Designing a nanobody against a bacterial DUF47 family protein

The site on this bacterial DUF47 family protein poses a problem of mixed chemistry. Its helices display leucine, isoleucine, methionine and tyrosine side chains among many glutamates and aspartates. Covering nonpolar groups is generally favorable, but taking water away from a carboxylate is costly unless a hydrogen bond or an opposite charge compensates. A binder has to deal with both kinds of surface at once.

Target sequence: MSDKPRPGKDKDLRFIKSAIEDADEVYRLFASELINEQSPGVIELISEGMLLIIEQYDELNQMLDDVALTPTRVLDHNRCLRDLLKLMIKERLSPLGRVAAASIIQVLGNQLRSLMVTKEIRGTEELCVT

Starting nanobody: EVQLVESGGGLVQPGGSLRLSCAASGSILGLGSVAWYRQAPGKGRELVAGIIFDEYTFYADSVKGRFTISRDNAKNTLYLQMNSLRPEDTAVYYCAFRNLPHSLKDSKYYWGQGTLVTVSS

In the starting model, the binder's CDR2 loop lay against target L34, M50 and L51, while CDR3 reached target D24, Y27 and I54. Each mutant was made from the current lead, meaning the best design up to that point, and compared with it. Every structure described here, and every gain, loss or lack of change in binding, is a computational estimate rather than a measurement.

Mutant 1. The CDR3 swap L104S made predicted binding weaker. The leucine had rested against target D24, Y27, I54 and Y57, with a backbone hydrogen bond to D24. The mutant could not be placed reliably on the target, so its contacts were unknown, but serine was probably too small and polar to fill this largely nonpolar spot. The starting design remained the current lead.

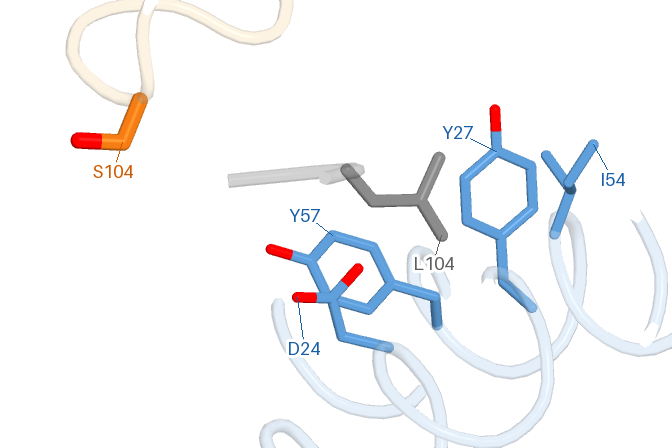
L104S laid onto the earlier design's pose, with the old side chain in gray, the new one in orange and target D24, Y27, I54 and Y57 in blue. Here and below, any dashes link polar atoms that lie close in one sampled model; only those that persist from model to model count as bonds in the text.

Mutant 2. With I52L in CDR2, the nanobody was predicted to bind more tightly. Isoleucine had touched target M50 and L51, whereas leucine lay against target S47. Elsewhere, binder Y109 gained a hydrogen bond to target D58, and binder F58 lost contact with target E48. These two side chains differ in branching rather than size, so the new shape may have let the binder settle differently on the helix. I52L was carried forward.

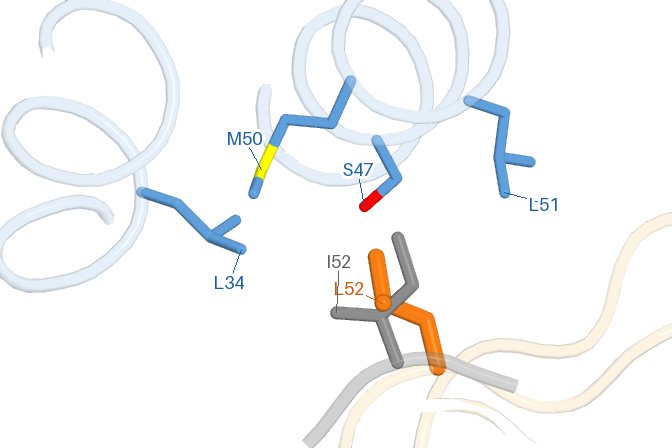
I52L with target L34, S47, M50 and L51.

Mutant 3. Predicted binding was stronger for V34M/H102G/K105R. Position 34 in CDR1 made no lasting target contact before or after. In CDR3, H102 had leaned on target R28, while glycine only grazed target Y27 and R28. Arginine at 105 kept the lysine's salt bridge to target E21 and added a backbone hydrogen bond to target Y57, and binder D54 gained a hydrogen bond to target S47. The added polar contacts may have helped, although no single swap could be credited. All three entered the current lead.

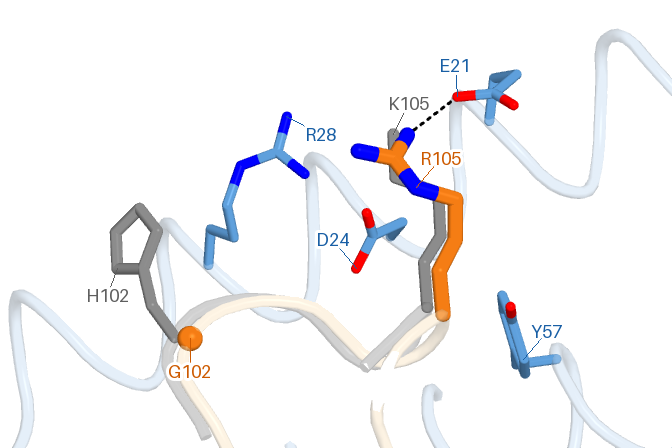
K105R and H102G with target E21, D24, R28 and Y57.

Mutant 4. The CDR3 combination L100Y/S103M/R105W was predicted to bind much more weakly. Binder L100 had nestled against target Y27 and I54, S103 had hydrogen-bonded to target D24, and R105 had paired with target E21. No dependable model of the new complex emerged. Replacing a hydroxyl and a positive charge with bulky nonpolar groups plausibly deprived the target's acids of partners, and the tyrosine may have crowded the loop, but these effects could not be separated. None of the swaps was kept.

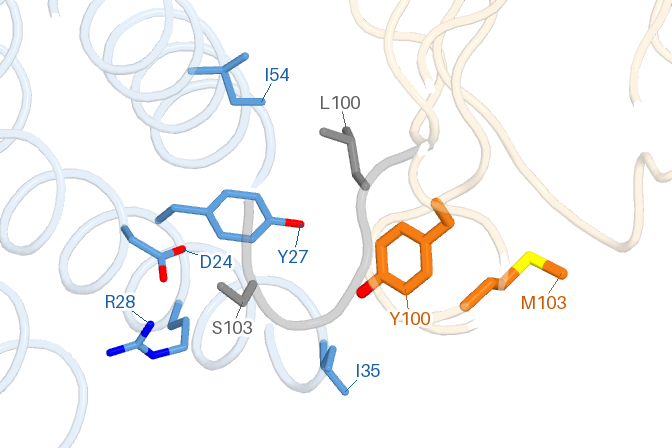
L100Y and S103M laid onto the earlier design's pose, with target D24, Y27, R28, I35 and I54.

Mutant 5. L31F/G32N/F58R strengthened predicted binding. In CDR1, F31 reached target M50 where leucine had made no regular contact, while position 32 stayed out of the interface. In CDR2, F58 had touched only target L51. The arginine replacing it lay along target E48, L51, L52 and E55 and formed salt bridges with E48 and E55, and framework L47 of the binder also met target E55. Arginine seemed well suited to this stretch, since its hydrocarbon stem can cover leucines while its charged tip pairs with glutamates. This mutant alone could not apportion the gain, and all three swaps were carried forward.

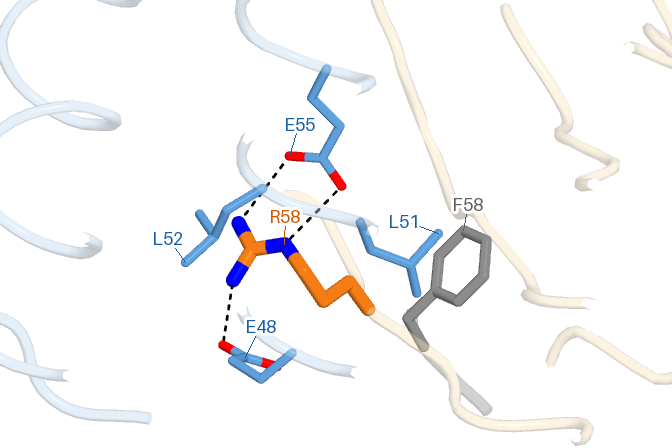
F58R with target E48, L51, L52 and E55.

Mutant 6. For Y56R/G102L/S103T, predicted binding was weaker. Arginine at 56 covered target E44, S47 and E48 as tyrosine had, but traded a hydrogen bond to E48 for a salt bridge with E44. Binder L102 only brushed target Y27 and R28, like the glycine before it, and T103 preserved the hydrogen bond to target D24. Binder R58 no longer packed against target E55. The new salt bridge apparently did not offset the other changes, and the current lead was retained.

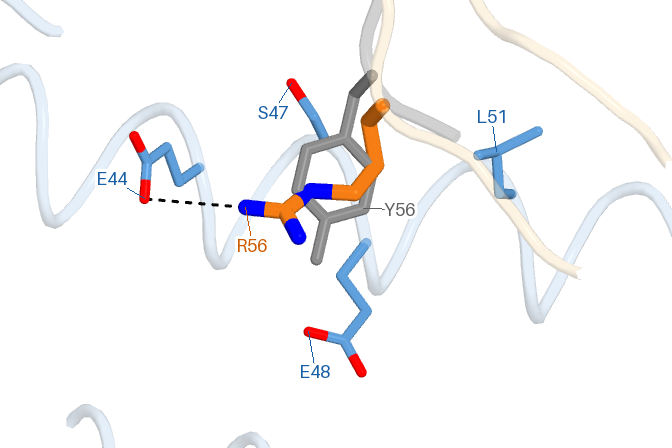
Y56R with target E44, S47, E48 and L51.

Mutant 7. The single swap Y56H gave a design predicted to bind more tightly. Histidine sat against target E44, S47 and E48 and hydrogen-bonded to E48, just as tyrosine had, so the contacts did not explain the gain. One possibility is that a smaller, more polar ring fitted better between the glutamates. Y56H joined the current lead.

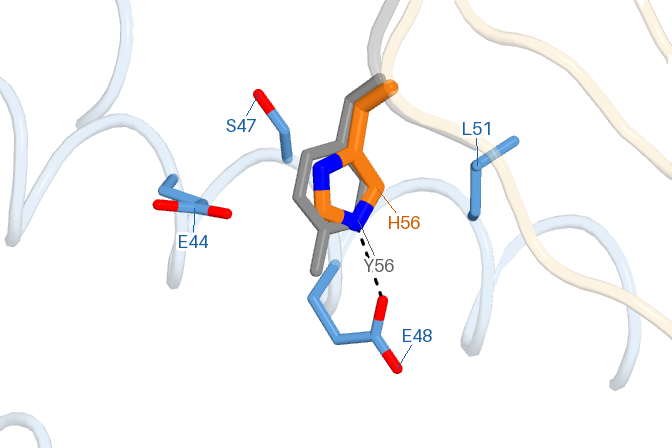
Y56H with target E44, S47, E48 and L51.

Mutant 8. S33V in CDR1 left predicted binding much weaker. Serine and valine both made only glancing contact with target L51 and I54, and the differences appeared elsewhere. Packing was lost between binder F31 and target M50 and between binder R58 and target E55. Meanwhile, binder R45 gained a backbone hydrogen bond to target Q62, and R105 made a salt bridge with target E21 that the current lead's model by then lacked. The branched valine may have nudged the binder into a less favorable position. The swap was dropped.

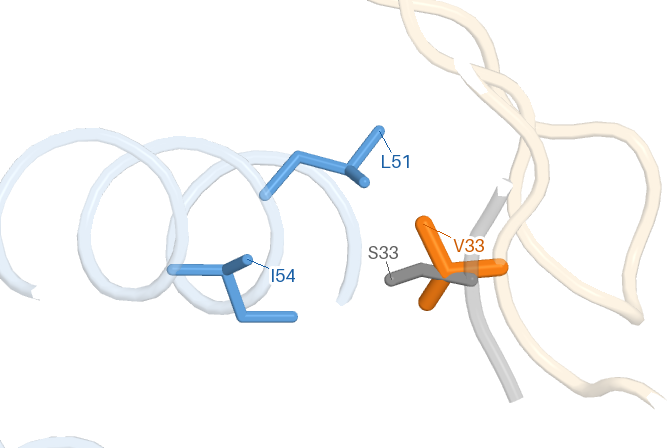
S33V with target L51 and I54.

Mutant 9. The design carrying D54G/H56Y/P101D was predicted to bind far more weakly. Glycine at 54 lost the hydrogen bond to target S47, and tyrosine at 56 kept target E44 and S47 but let go of E48. Aspartate at 101 lost the proline's backbone hydrogen bond to target Y27. In addition, binder R58 parted from target E48, and binder S103 lost its hydrogen bond to target D24. Disturbing CDR2 and CDR3 together probably accounted for the size of the drop. The current lead was unchanged.

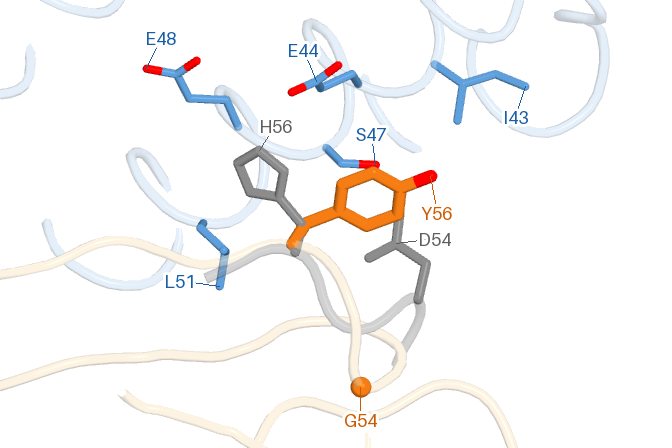
H56Y and D54G with target I43, E44, S47, E48 and L51.

Mutant 10. Combining S33V/D54G/H56Y resulted in much weaker predicted binding. Binder V33 merely skimmed target I54, and G54 had no stable partner. Y56 lay against target I43 and S47, without the histidine's hydrogen bond to target E48. Binder F31 came away from target M50, and R58 stopped packing against target E48 and E55. New framework contacts, from binder R45 to target Q62 and binder E46 to target R73, evidently did not compensate. The pattern resembled that of S33V alone, suggesting a similar shift, and the swaps were discarded.

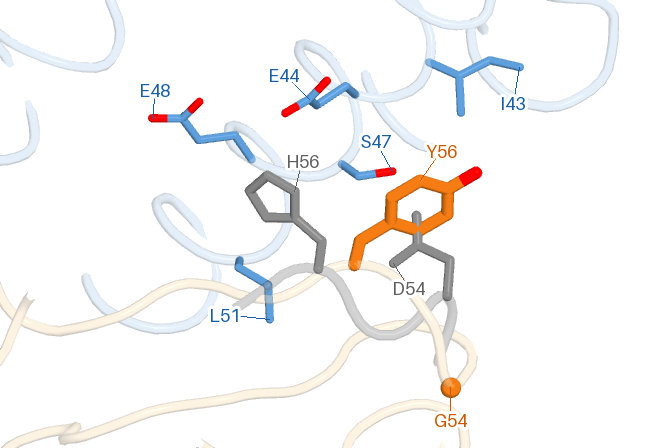
H56Y and D54G with target I43, E44, S47, E48 and L51.

Mutant 11. The reversion R58F was predicted to weaken binding greatly. It removed the side chain that had spanned target L51 and L52 and formed salt bridges with target E48 and E55, and no trustworthy placement was found for the mutant. Phenylalanine had been tolerated in earlier designs, but this single swap showed how much the current lead's predicted binding depended on arginine. The likely reason was charge, since a phenyl ring can cover leucines but cannot form salt bridges. R58 stayed.

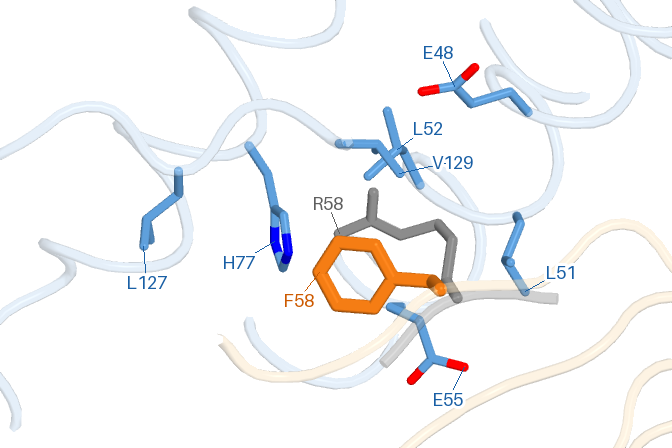
R58F with target E48, L51, L52, E55, H77, L127 and V129.

Mutant 12. With P101D alone, the nanobody was predicted to bind more weakly. The aspartate found no lasting partner, the backbone hydrogen bonds from binder positions 100 and 101 to target Y27 disappeared, and binder S103 lost its bond to target D24. Proline restricts the backbone and may have held CDR3 in the shape these bonds required. A negative charge may also have been unwelcome near an acidic surface. P101 was retained.

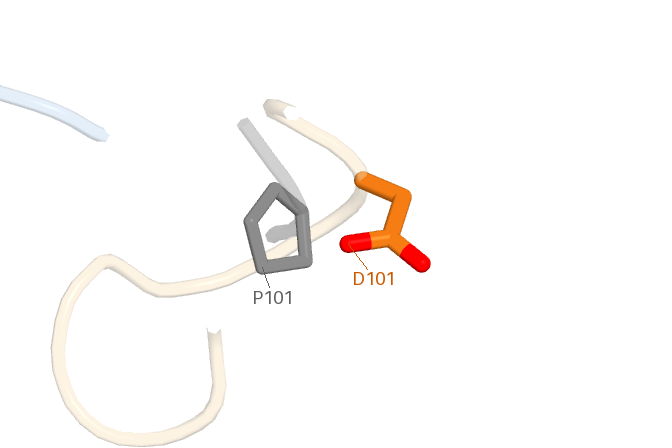
P101D with the old binder laid onto the new pose and no target residue close enough to be drawn.

Mutant 13. Predicted binding was far weaker after H56Y/N99D/P101R. Tyrosine at 56 reproduced the histidine's contacts and added target L51, while position 99 had no persistent contact in either form. Arginine at 101 lost the backbone hydrogen bond to target Y27. Binder S103 again lost its bond to target D24, and R58 lost its packing against target E55. Because oppositely charged replacements at 101 came with similar CDR3 losses, the missing proline seemed a better explanation than charge, though the other swaps may have contributed. Nothing was carried forward.

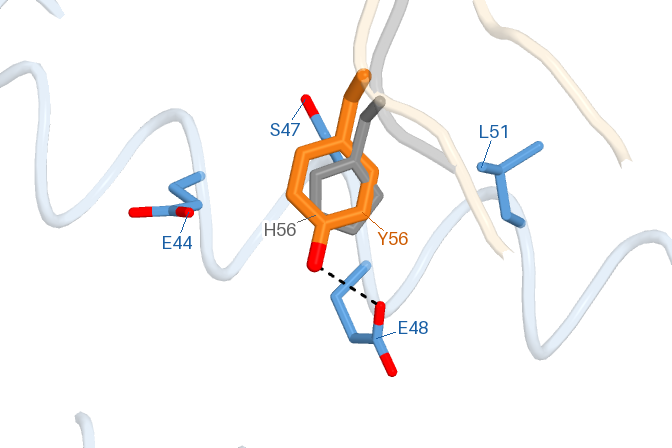
H56Y with target E44, S47, E48 and L51.

Mutant 14. On its own, D54G weakened predicted binding. The hydrogen bond to target S47 vanished, glycine offered nothing in its place, and no other contact changed. An acidic binder residue could apparently be useful even on this acidic target when it faced a hydroxyl, although glycine may also have loosened the loop. The current lead kept D54.

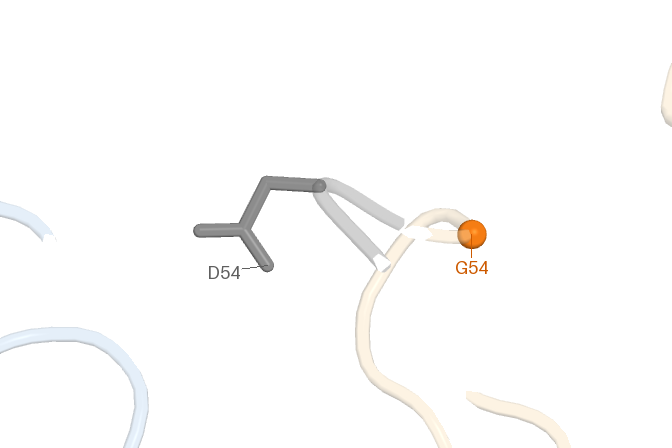
D54G with the old binder laid onto the new pose and no target residue near enough to be drawn.

Mutant 15. The CDR2 swap F53N produced a design predicted to bind more weakly. Phenylalanine had covered target L34, whereas asparagine made no sustained contact. Binder F31 also lost target M50, while R45 gained a backbone hydrogen bond to target Q62. A short polar amide was presumably a poor substitute for a ring on this nonpolar patch. F53 remained in place.

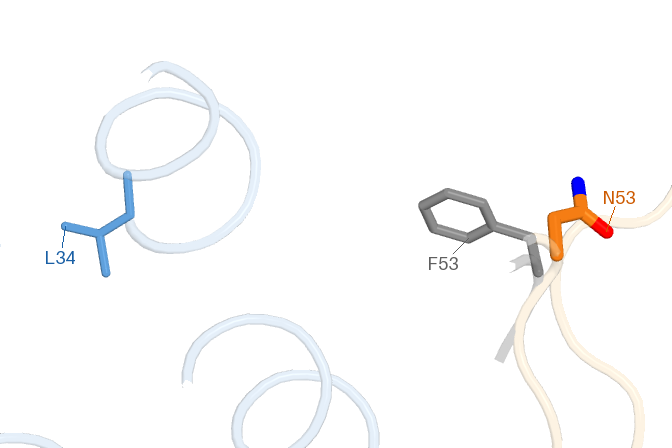
F53N with target L34.

The best design overall was mutant 7, which was predicted to bind much more tightly than the starting nanobody and had a confidently modelled interface. It carried L31F/G32N/V34M/I52L/Y56H/F58R/H102G/K105R.

Final sequence: EVQLVESGGGLVQPGGSLRLSCAASGSILGFNSMAWYRQAPGKGRELVAGILFDEHTRYADSVKGRFTISRDNAKNTLYLQMNSLRPEDTAVYYCAFRNLPGSLRDSKYYWGQGTLVTVSS

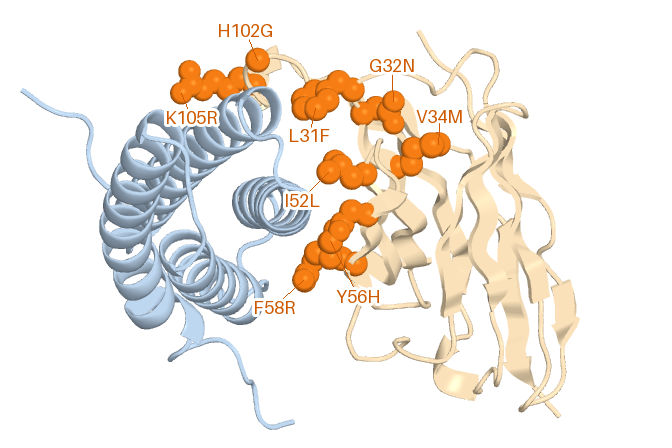
The whole final complex, with the target in pale blue, the binder in pale orange and the side chains that differ from the start as orange spheres.

For this target, the predictions favored a binder that covered the nonpolar patches while supplying partners for the polar groups around them. In CDR2, the clearest preference was arginine at 58, lying across target L51 and L52 and pairing with target E48 and E55. Histidine was preferred to tyrosine at 56, beside target E48, and aspartate to glycine at 54, facing target S47. Nonpolar cover came from binder L52 on target L51, F53 on target L34 and the CDR1 residue F31 on target M50, although F31 was never tested alone.

In CDR3, the predictions favored leucine at 104, against target Y27, I54 and Y57, and proline at 101, probably for loop shape. The final model also placed binder L100 against target Y27 and I54, binder S103 and R105 at target D24, and binder R98 and Y109 at target D58. None of these was tested singly, and R105 sat close to the like charge of target R28.

The predictions argued against small polar residues at binder positions 53 and 104, charged replacements for P101, glycine at 54, a return to phenylalanine at 58, and bulky swaps made together at 100, 103 and 105. They also strongly favored serine over valine at 33, a position that hardly touched the target but may have governed how the rest of the binder sat on it.